# A helical minibinder against an ACT domain protein

The target is an ACT domain-containing protein from Thermodesulfobacteriota, possibly just one domain of it. Its site is a largely hydrophobic surface of beta strands, bordered by loops and polar side chains.

Target sequence: MTTAILKGFLTPMVQDTVNFVNATLLAGERGIRVAEARARSDEYVNLLTVKAVANGTVNSVAGTIFGRKELRVVKINNFRLELAPQGKFIVIHNNDKPGAIGSIGTLLGTHQVNISQMRVGQQEDGDKTMIYFRTDNPIPDPVMQELRRLPLIIDVMAFEL

The binder has 63 residues, arranged as two helices joined by a loop.

Starting sequence: SPRFVLEVLKNLLLILLAMLDHKQQQGDKKAVKKAKKKIKKAIKEVKKAMKAVEKMEAEEANN

Backbone model:
Amino acid sequence: MTTAILKGFLTPMVQDTVNFVNATLLAGERGIRVAEARARSDEYVNLLTVKAVANGTVNSVAGTIFGRKELRVVKINNFRLELAPQGKFIVIHNNDKPGAIGSIGTLLGTHQVNISQMRVGQQEDGDKTMIYFRTDNPIPDPVMQELRRLPLIIDVMAFEL
Amino acid sequence: SPRFVLEVLKNLLLILLAMLDHKQQQGDKKAVKKAKKKIKKAIKEVKKAMKAVEKMEAEEANN
Repeated sequence: MTTAILKGFLTPMVQDTVNFVNATLLAGERGIRVAEARARSDEYVNLLTVKAVANGTVNSVAGTIFGRKELRVVKINNFRLELAPQGKFIVIHNNDKPGAIGSIGTLLGTHQVNISQMRVGQQEDGDKTMIYFRTDNPIPDPVMQELRRLPLIIDVMAFEL
Repeated sequence: SPRFVLEVLKNLLLILLAMLDHKQQQGDKKAVKKAKKKIKKAIKEVKKAMKAVEKMEAEEANN
């Protein structure tokens, strides 16, 4: 592990914490796993993946460190995207067809929602997209419901971290 | 640094928690509630470890 170039006693403490979190999370049917893995491609180093299995449904989130202080989420389920997991943002799961981004942008603009960042991610083994929008303020629930009603939208999730 | 790895883990768990909370609102309540409880416990333990690492790093910086 390239991230294992750490001070001796600090490395065991991090591993003990990861082991404790795993032991805490693995109770039940399929549990939740934390995995630390070095990516063998040039894309990512020091990748951490967290998975939760509930009622047969798997959800996973993977993140990495760029430089010394930059945390990036790089995968949500089977969608590759890059986002900073800080502040207020929404993630939109949508059909990848013409007009999807435009309709989202028009709706947000109509409601005067300021977007400071946007990232588009693609499904690894499919034809759907996942779009990240960073906002200055939380999006009101009525606007979230309007987003969910747009024809090409599959789901919309809001985060405040 | 070790503190930053724990910070990554905390934020991934927070995102996973929010995703499960969203699914619970869509009617998958029992299994999702149990998973959310475990994630919240895990987040608390990560926060404890971050404080411990912060103290160790502060003591180390006093060299």

The structures, like the effect of every sequence change, are inferred by computation rather than measured. Each mutant is built from and compared with the incumbent, the best design so far, and its substitutions carry forward only if it takes that place.

## Helix 1 and the central strands

Binder V5 touches target V14, while binder L12 rests on target L48, V50, V61, A62 and G63. What follows from V5A with L12Y?

Prediction: A large loss is computed, and the binder has no reliable placement. Tyrosine may be too bulky and polar for the leucine's hydrophobic seat, although V5A could contribute.

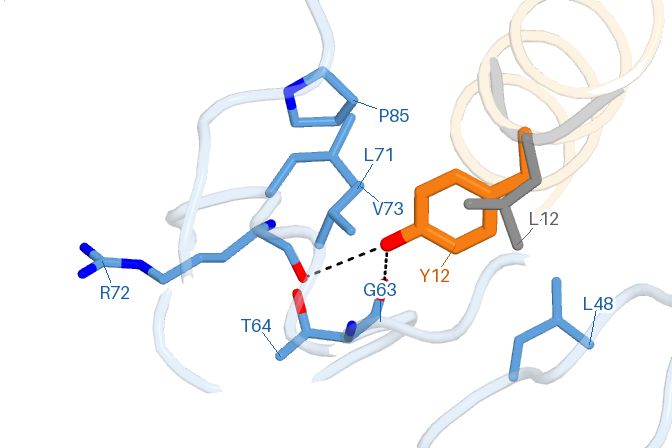
L12Y, with the old side chain in gray, the new one in orange, and target residues including L48, G63 and L71 in blue. In every panel, a dashed line is a polar contact in that particular model; the text counts only contacts that most of the models share.

Binder S1 has no lasting partner, whereas L16 lies against target V50, K51, A52, N59 and V61. How do S1E and L16G fare?

Prediction: The mutant is predicted to bind far more weakly, with no dependable pose. Glycine removes a packing side chain and tends to loosen helices, which makes it the likelier cause.

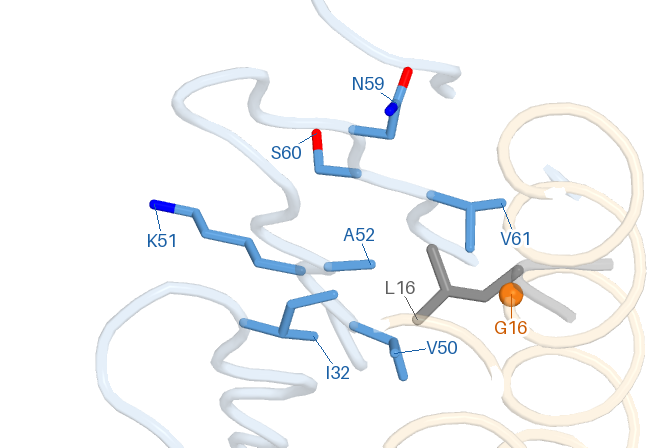
L16G beside target V50, A52, N59 and V61.

Binder A42, on helix 2, meets target V21 and L25. What if A42M accompanies L16F, which replaces that same strand-facing leucine?

Prediction: The pair is computed to be strongly unfavorable. No clear binding arrangement emerges; both side chains grow, so crowding at either is plausible.

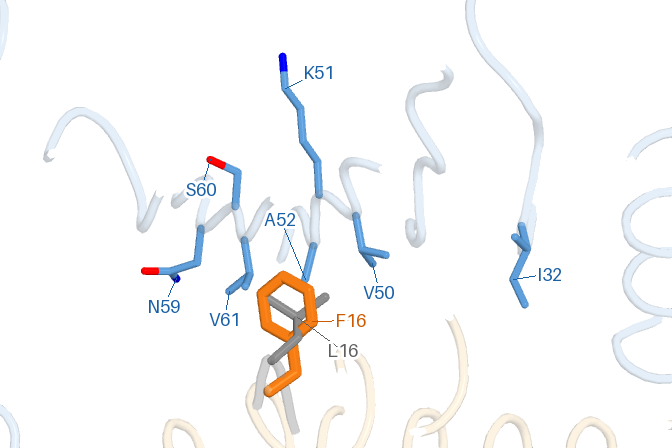
L16F near target I32, V50, A52 and V61.

## The margins of the site

Binder L6 contacts target T17, and binder I39 contacts target I32. What is the effect of L6M with I39E?

Prediction: They are expected to hurt badly, leaving the binder's position uncertain. A charge against nonpolar target I32 may cost more than the conservative change to methionine, but neither is tested alone.

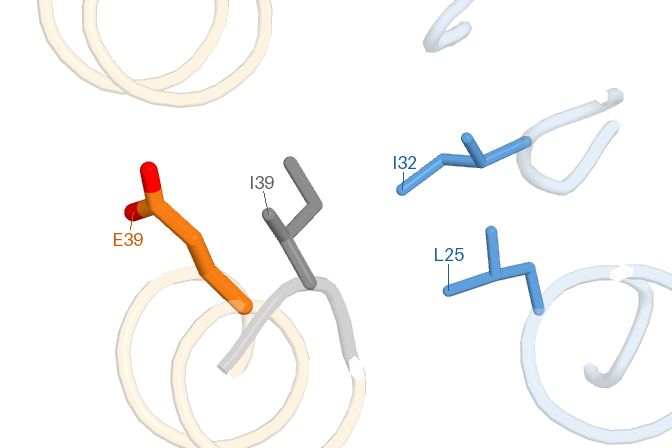
I39E laid onto the incumbent's pose, near target L25 and I32.

Toward opposite ends of helix 1, binder V5 touches target V14 and binder K23 touches target N59. What do V5E and K23Q do?

Prediction: They are predicted to improve binding, and this mutant becomes the incumbent. Binder E5 hydrogen-bonds to target N46. Binder Q23 lies against target T57 and hydrogen-bonds to target N59 and the backbone of A54. Glutamine's amide can both donate and accept hydrogen bonds, which may suit this polar edge. The gain belongs to the pair, and comes despite lost contacts with target L48, R68 and L71.

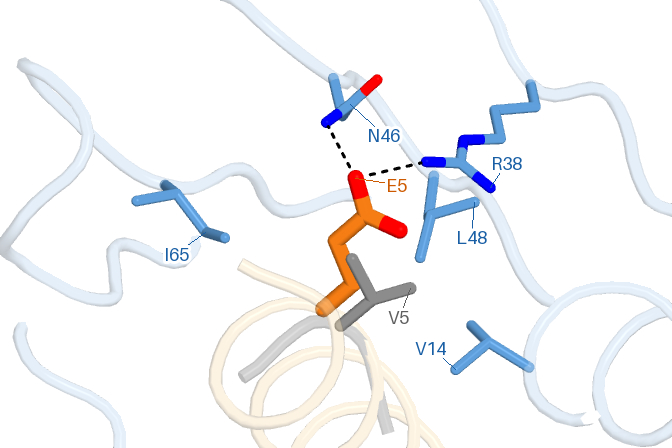
V5E among target V14, R38, N46 and I65.

Binder F4 leans on target I65, and E5 now bonds to target N46. How does F4M with E5V compare?

Prediction: Computed binding is about the same. Binder M4 reaches target I65, K69 and L71, while V5 meets target V14 and N46. Packing may replace the lost hydrogen bond, or that bond may matter little.

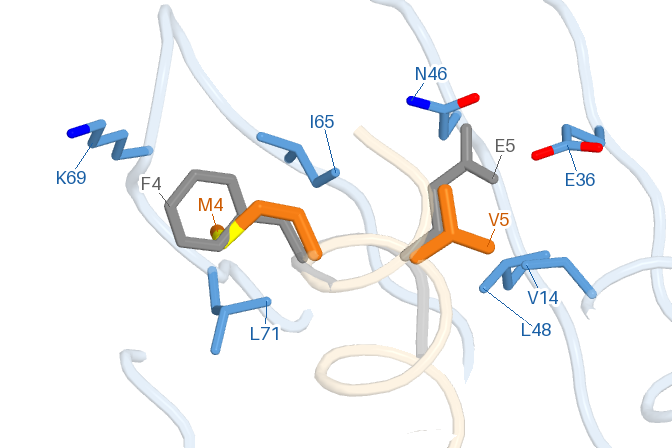
F4M and E5V with target V14, N46, I65, K69 and L71.

Binder L6 sits against target V14 and T17. Binder H22 hydrogen-bonds to target D155 and touches M157. What happens with L6F and H22F?

Prediction: A large predicted loss comes with a shifted pose. Binder F6 meets target F9 and L10, and F22 meets target I154 and D155 without the hydrogen bond. Binder I15 and M19 also part from target L161 and F159, respectively. Phenylalanine is a poor partner for aspartate, though either new ring could drive the movement.

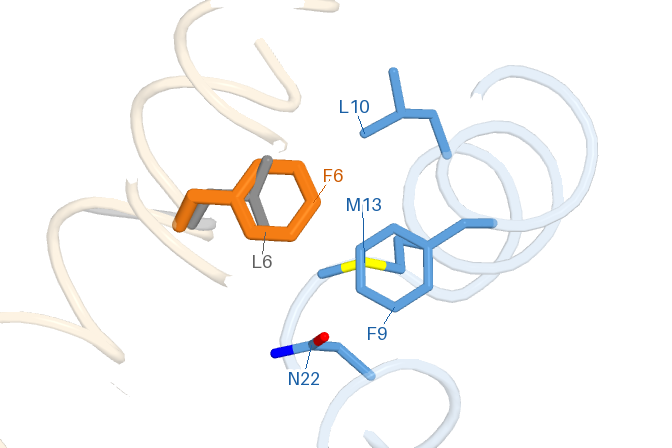
L6F with the incumbent overlaid on the mutant, near target F9, L10 and M13.

Binder F4 contacts target I65, and binder L13 contacts target V50. Where do F4Y and L13D lead?

Prediction: The pair is predicted to impair binding. Binder Y4 keeps its partner, but D13 hardly reaches target V50. A short, charged side chain probably covers that valine poorly.

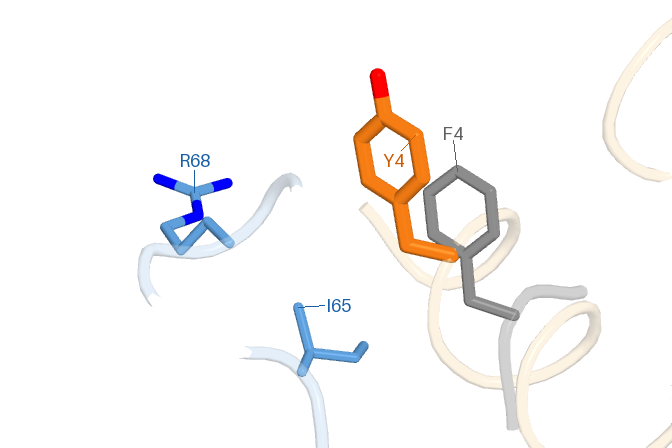
F4Y next to target I65 and R68.

## The helix 2 flank and the hydrophobic middle

Binder L14 touches target L161, while E45 on helix 2 touches target F20. What comes of L14Q with E45V?

Prediction: Little change in binding is expected. Binder Q14 only grazes target L161, while V45 contacts target F20 and V21. A small sacrifice in packing may balance a small addition, or both positions may be peripheral.

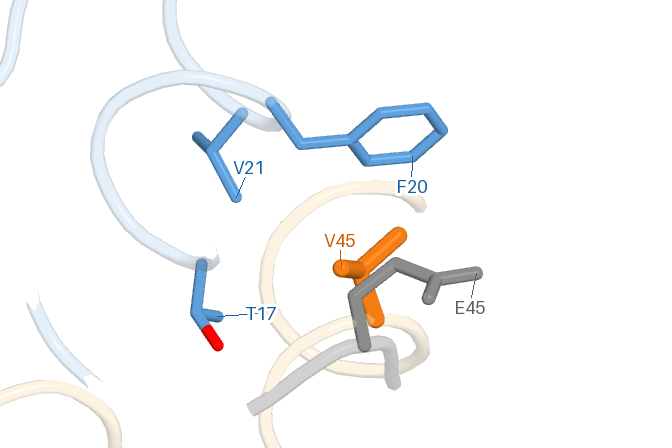
E45V facing target T17, F20 and V21.

Binder L12 occupies the patch around target L48, V50 and V61, and Q23 bonds to target A54 and N59. How do L12E and Q23M affect the complex?

Prediction: Much weaker binding is predicted, and no trustworthy pose remains. Glutamate would bury a charge among nonpolar groups, and methionine cannot reproduce the amide's hydrogen bonds. Either could account for the loss.

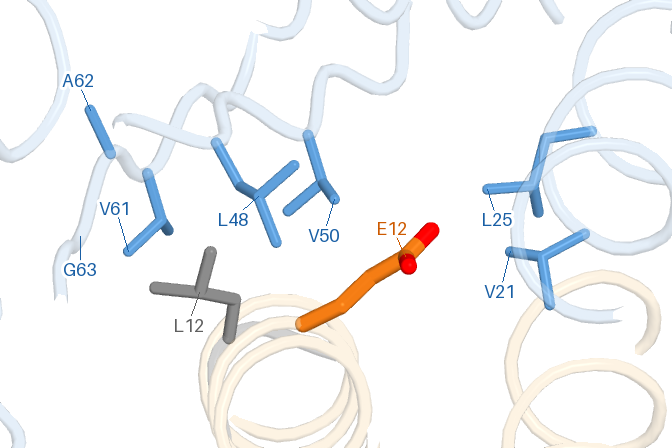
L12E laid onto the incumbent's pose, among target L48, V50 and V61.

Binder D28, in the loop, just brushes target N55, and E45 rests on target F20. What about D28N with E45M?

Prediction: The pair is computed to be roughly neutral. Binder N28 still only brushes target N55, while M45 spreads over target F20, V21 and T24. Extra packing on this flank again seems to count for little.

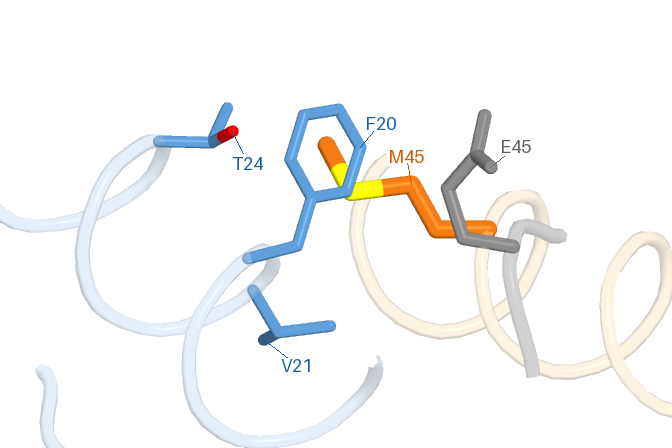
E45M alongside target F20, V21 and T24.

Binder I15 nestles against target V61, F159 and L161, and binder E60 touches the target's L6. What results from I15D and E60Y?

Prediction: This is a large predicted loss, with no settled placement. Aspartate would trade hydrophobic packing for a poorly solvated charge, a likely explanation even though E60Y cannot be excluded.

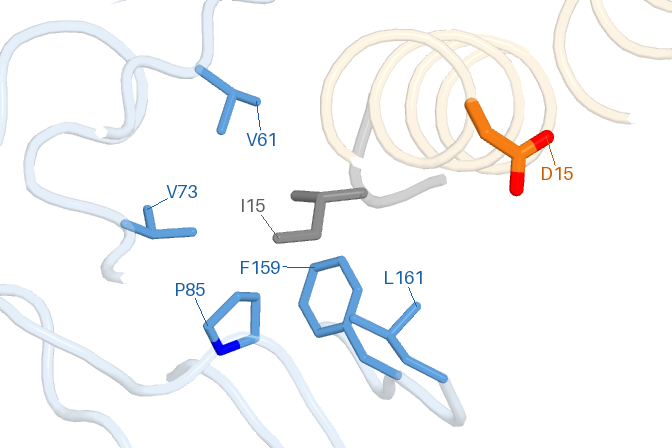
I15D laid onto the incumbent's pose, near target V61, F159 and L161.

Binder L13 and L16 share target V50, and L16 also reaches target A52 and N59. How does L13F with L16E turn out?

Prediction: Predicted binding is essentially unchanged. Binder F13 spans target V21, L25, V34 and V50. Binder E16 retains the leucine's partners and hydrogen-bonds to the backbone of target A52. Position 16 may lie close enough to the polar edge to satisfy a carboxylate, or the phenylalanine's broader packing may offset a cost.

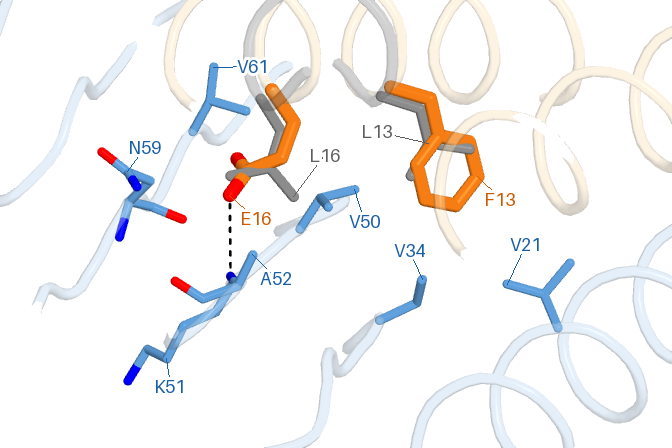
L16E and L13F with target V21, V34, V50, A52 and N59.

Binder L16 and Q23 both contact target N59, with Q23 also bonding to the backbone of target A54. What do L16M and Q23H bring?

Prediction: They are expected to hurt greatly, and the binder cannot be placed with confidence. Histidine may miss the glutamine's bonding geometry, and flexible methionine may fit less well, but there are no reliable contacts to decide between them.

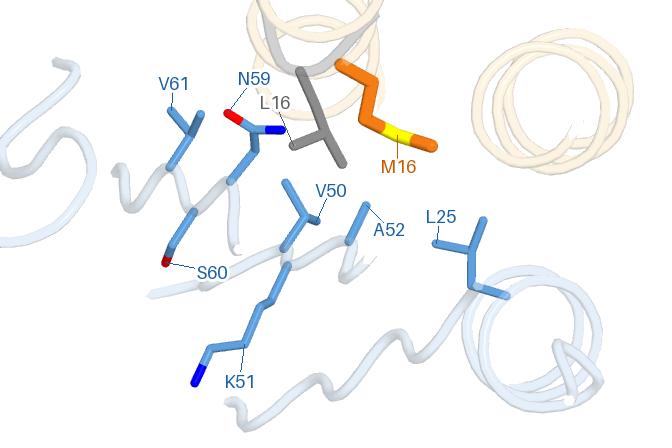
L16M laid onto the incumbent's pose, beside target V50, A52 and N59.

## The target's C-terminal strand

Binder M19 lies among target N59, V61, I76 and F159, while binder V53 touches target L10. What is expected of M19F with V53Y?

Prediction: The combination is computed to be highly unfavorable, and the binder moves. Its F19 meets target I76, M130 and M157, while Y53 finds no steady partner. A rigid ring may not fit where methionine can bend, though V53Y may share the blame.

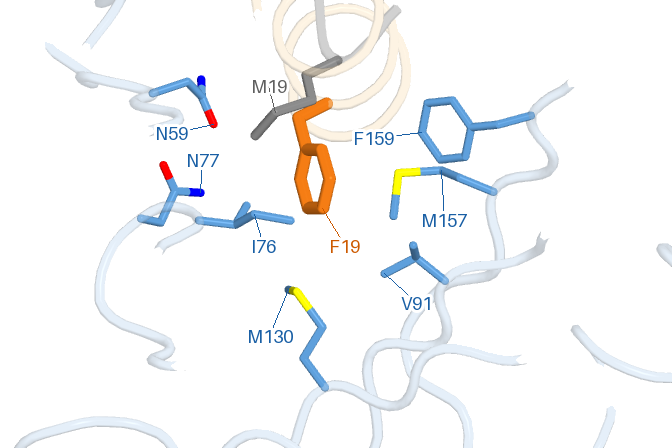
M19F amid target I76, M130, M157 and F159.

Binder H22 bonds to target D155 and lies against M157, and binder D28 skims target N55. How do H22N and D28T perform?

Prediction: The mutant is predicted to bind more weakly. Binder N22 keeps the histidine's partners, hydrogen bond included, and T28 remains marginal. Binder M19 exchanges target F159 for M157, but the contacts do not clearly explain the loss.

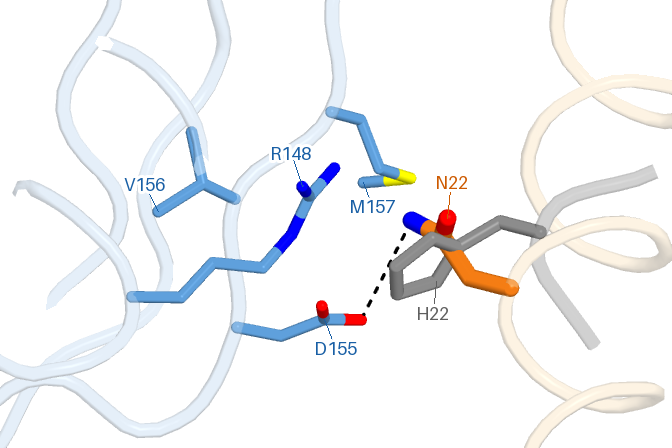
H22N near target R148, D155 and M157.

## Across the strand surface

Binder V8 contacts target G63, T64 and L71, and binder M56 contacts target L10 and M13. What follows from V8L with M56V?

Prediction: Tighter binding is predicted, and this mutant becomes the incumbent. Binder L8 keeps the same partners, while V56 has no persistent contact. Target I65 now meets binder E5 instead of F4. Leucine may better fill the space over target G63 and favors helices more than valine does, but its contribution is not isolated.

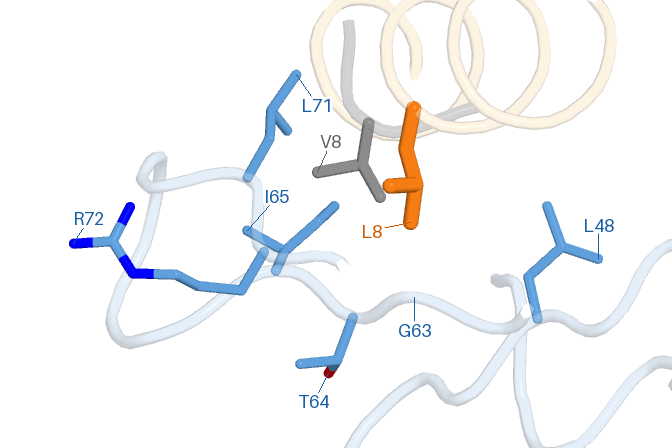
V8L over target G63, T64 and L71.

In this incumbent, binder L16 lies on target V50, K51, A52 and N59, and A42 scarcely reaches target I32. How do L16F and A42M fare here?

Prediction: The pair is again predicted to impair binding severely. In a displaced pose, binder F16 contacts target V50, A52, N59, S60 and V61, while M42 only grazes target V34. Binder Q23 loses target A54 and T57, and binder E5 approaches the like-charged target E36. The added bulk may push helix 1 away from its polar contacts.

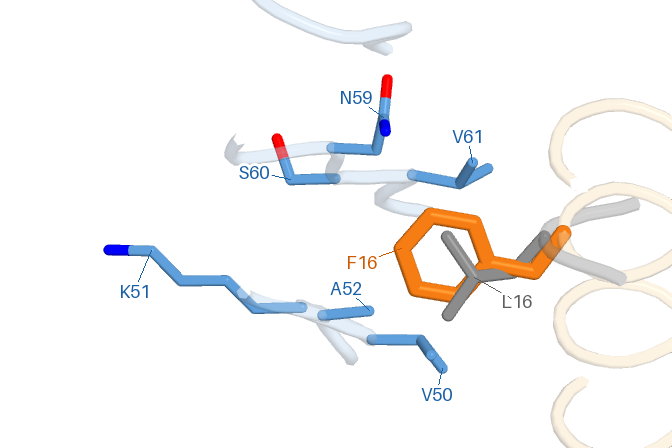
L16F against target V50, A52, N59, S60 and V61.

## The whole interface

The best design overall carries V5E, K23Q, V8L and M56V, which together give a large predicted gain over the start and a confidently modelled interface.

Final sequence: SPRFELELLKNLLLILLAMLDHQQQQGDKKAVKKAKKKIKKAIKEVKKAMKAVEKVEAEEANN

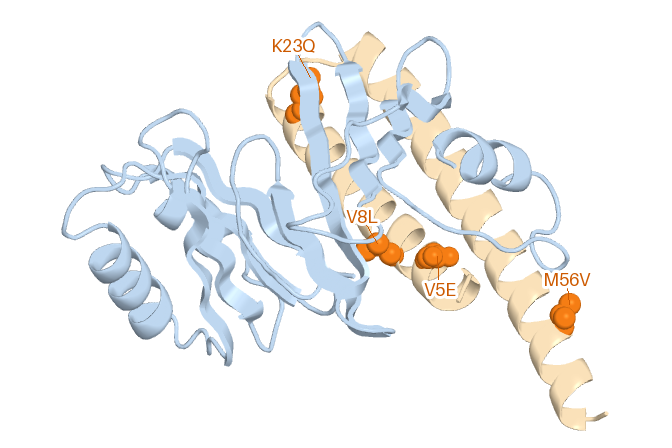
The final complex, with the target in pale blue, the binder in pale orange, and side chains that differ from the start as orange spheres.

The predictions favor a binder whose first helix lays aliphatic side chains along the target's strands. Binder L8 covers target G63 and L71, L12 covers target L48, V50 and V61, and I15 and M19 gather around target F159. Leucine suits binder position 16, where glutamate is also tolerated alongside L13F, and position 13 appears to prefer a hydrophobic residue.

At the polar edge, the favored partners are binder H22 for target D155 and binder Q23 for target N59 and the A54 backbone. Binder positions 4, 5, 14 and 45 allow some variety.

Because the substitutions come in pairs, the cautions are inferences. The predictions argue against acidic residues at binder positions 12, 13, 15 and 39, aromatic rings at 12, 16 and 19, glycine at 16, and replacing the hydrogen-bonding H22 and Q23.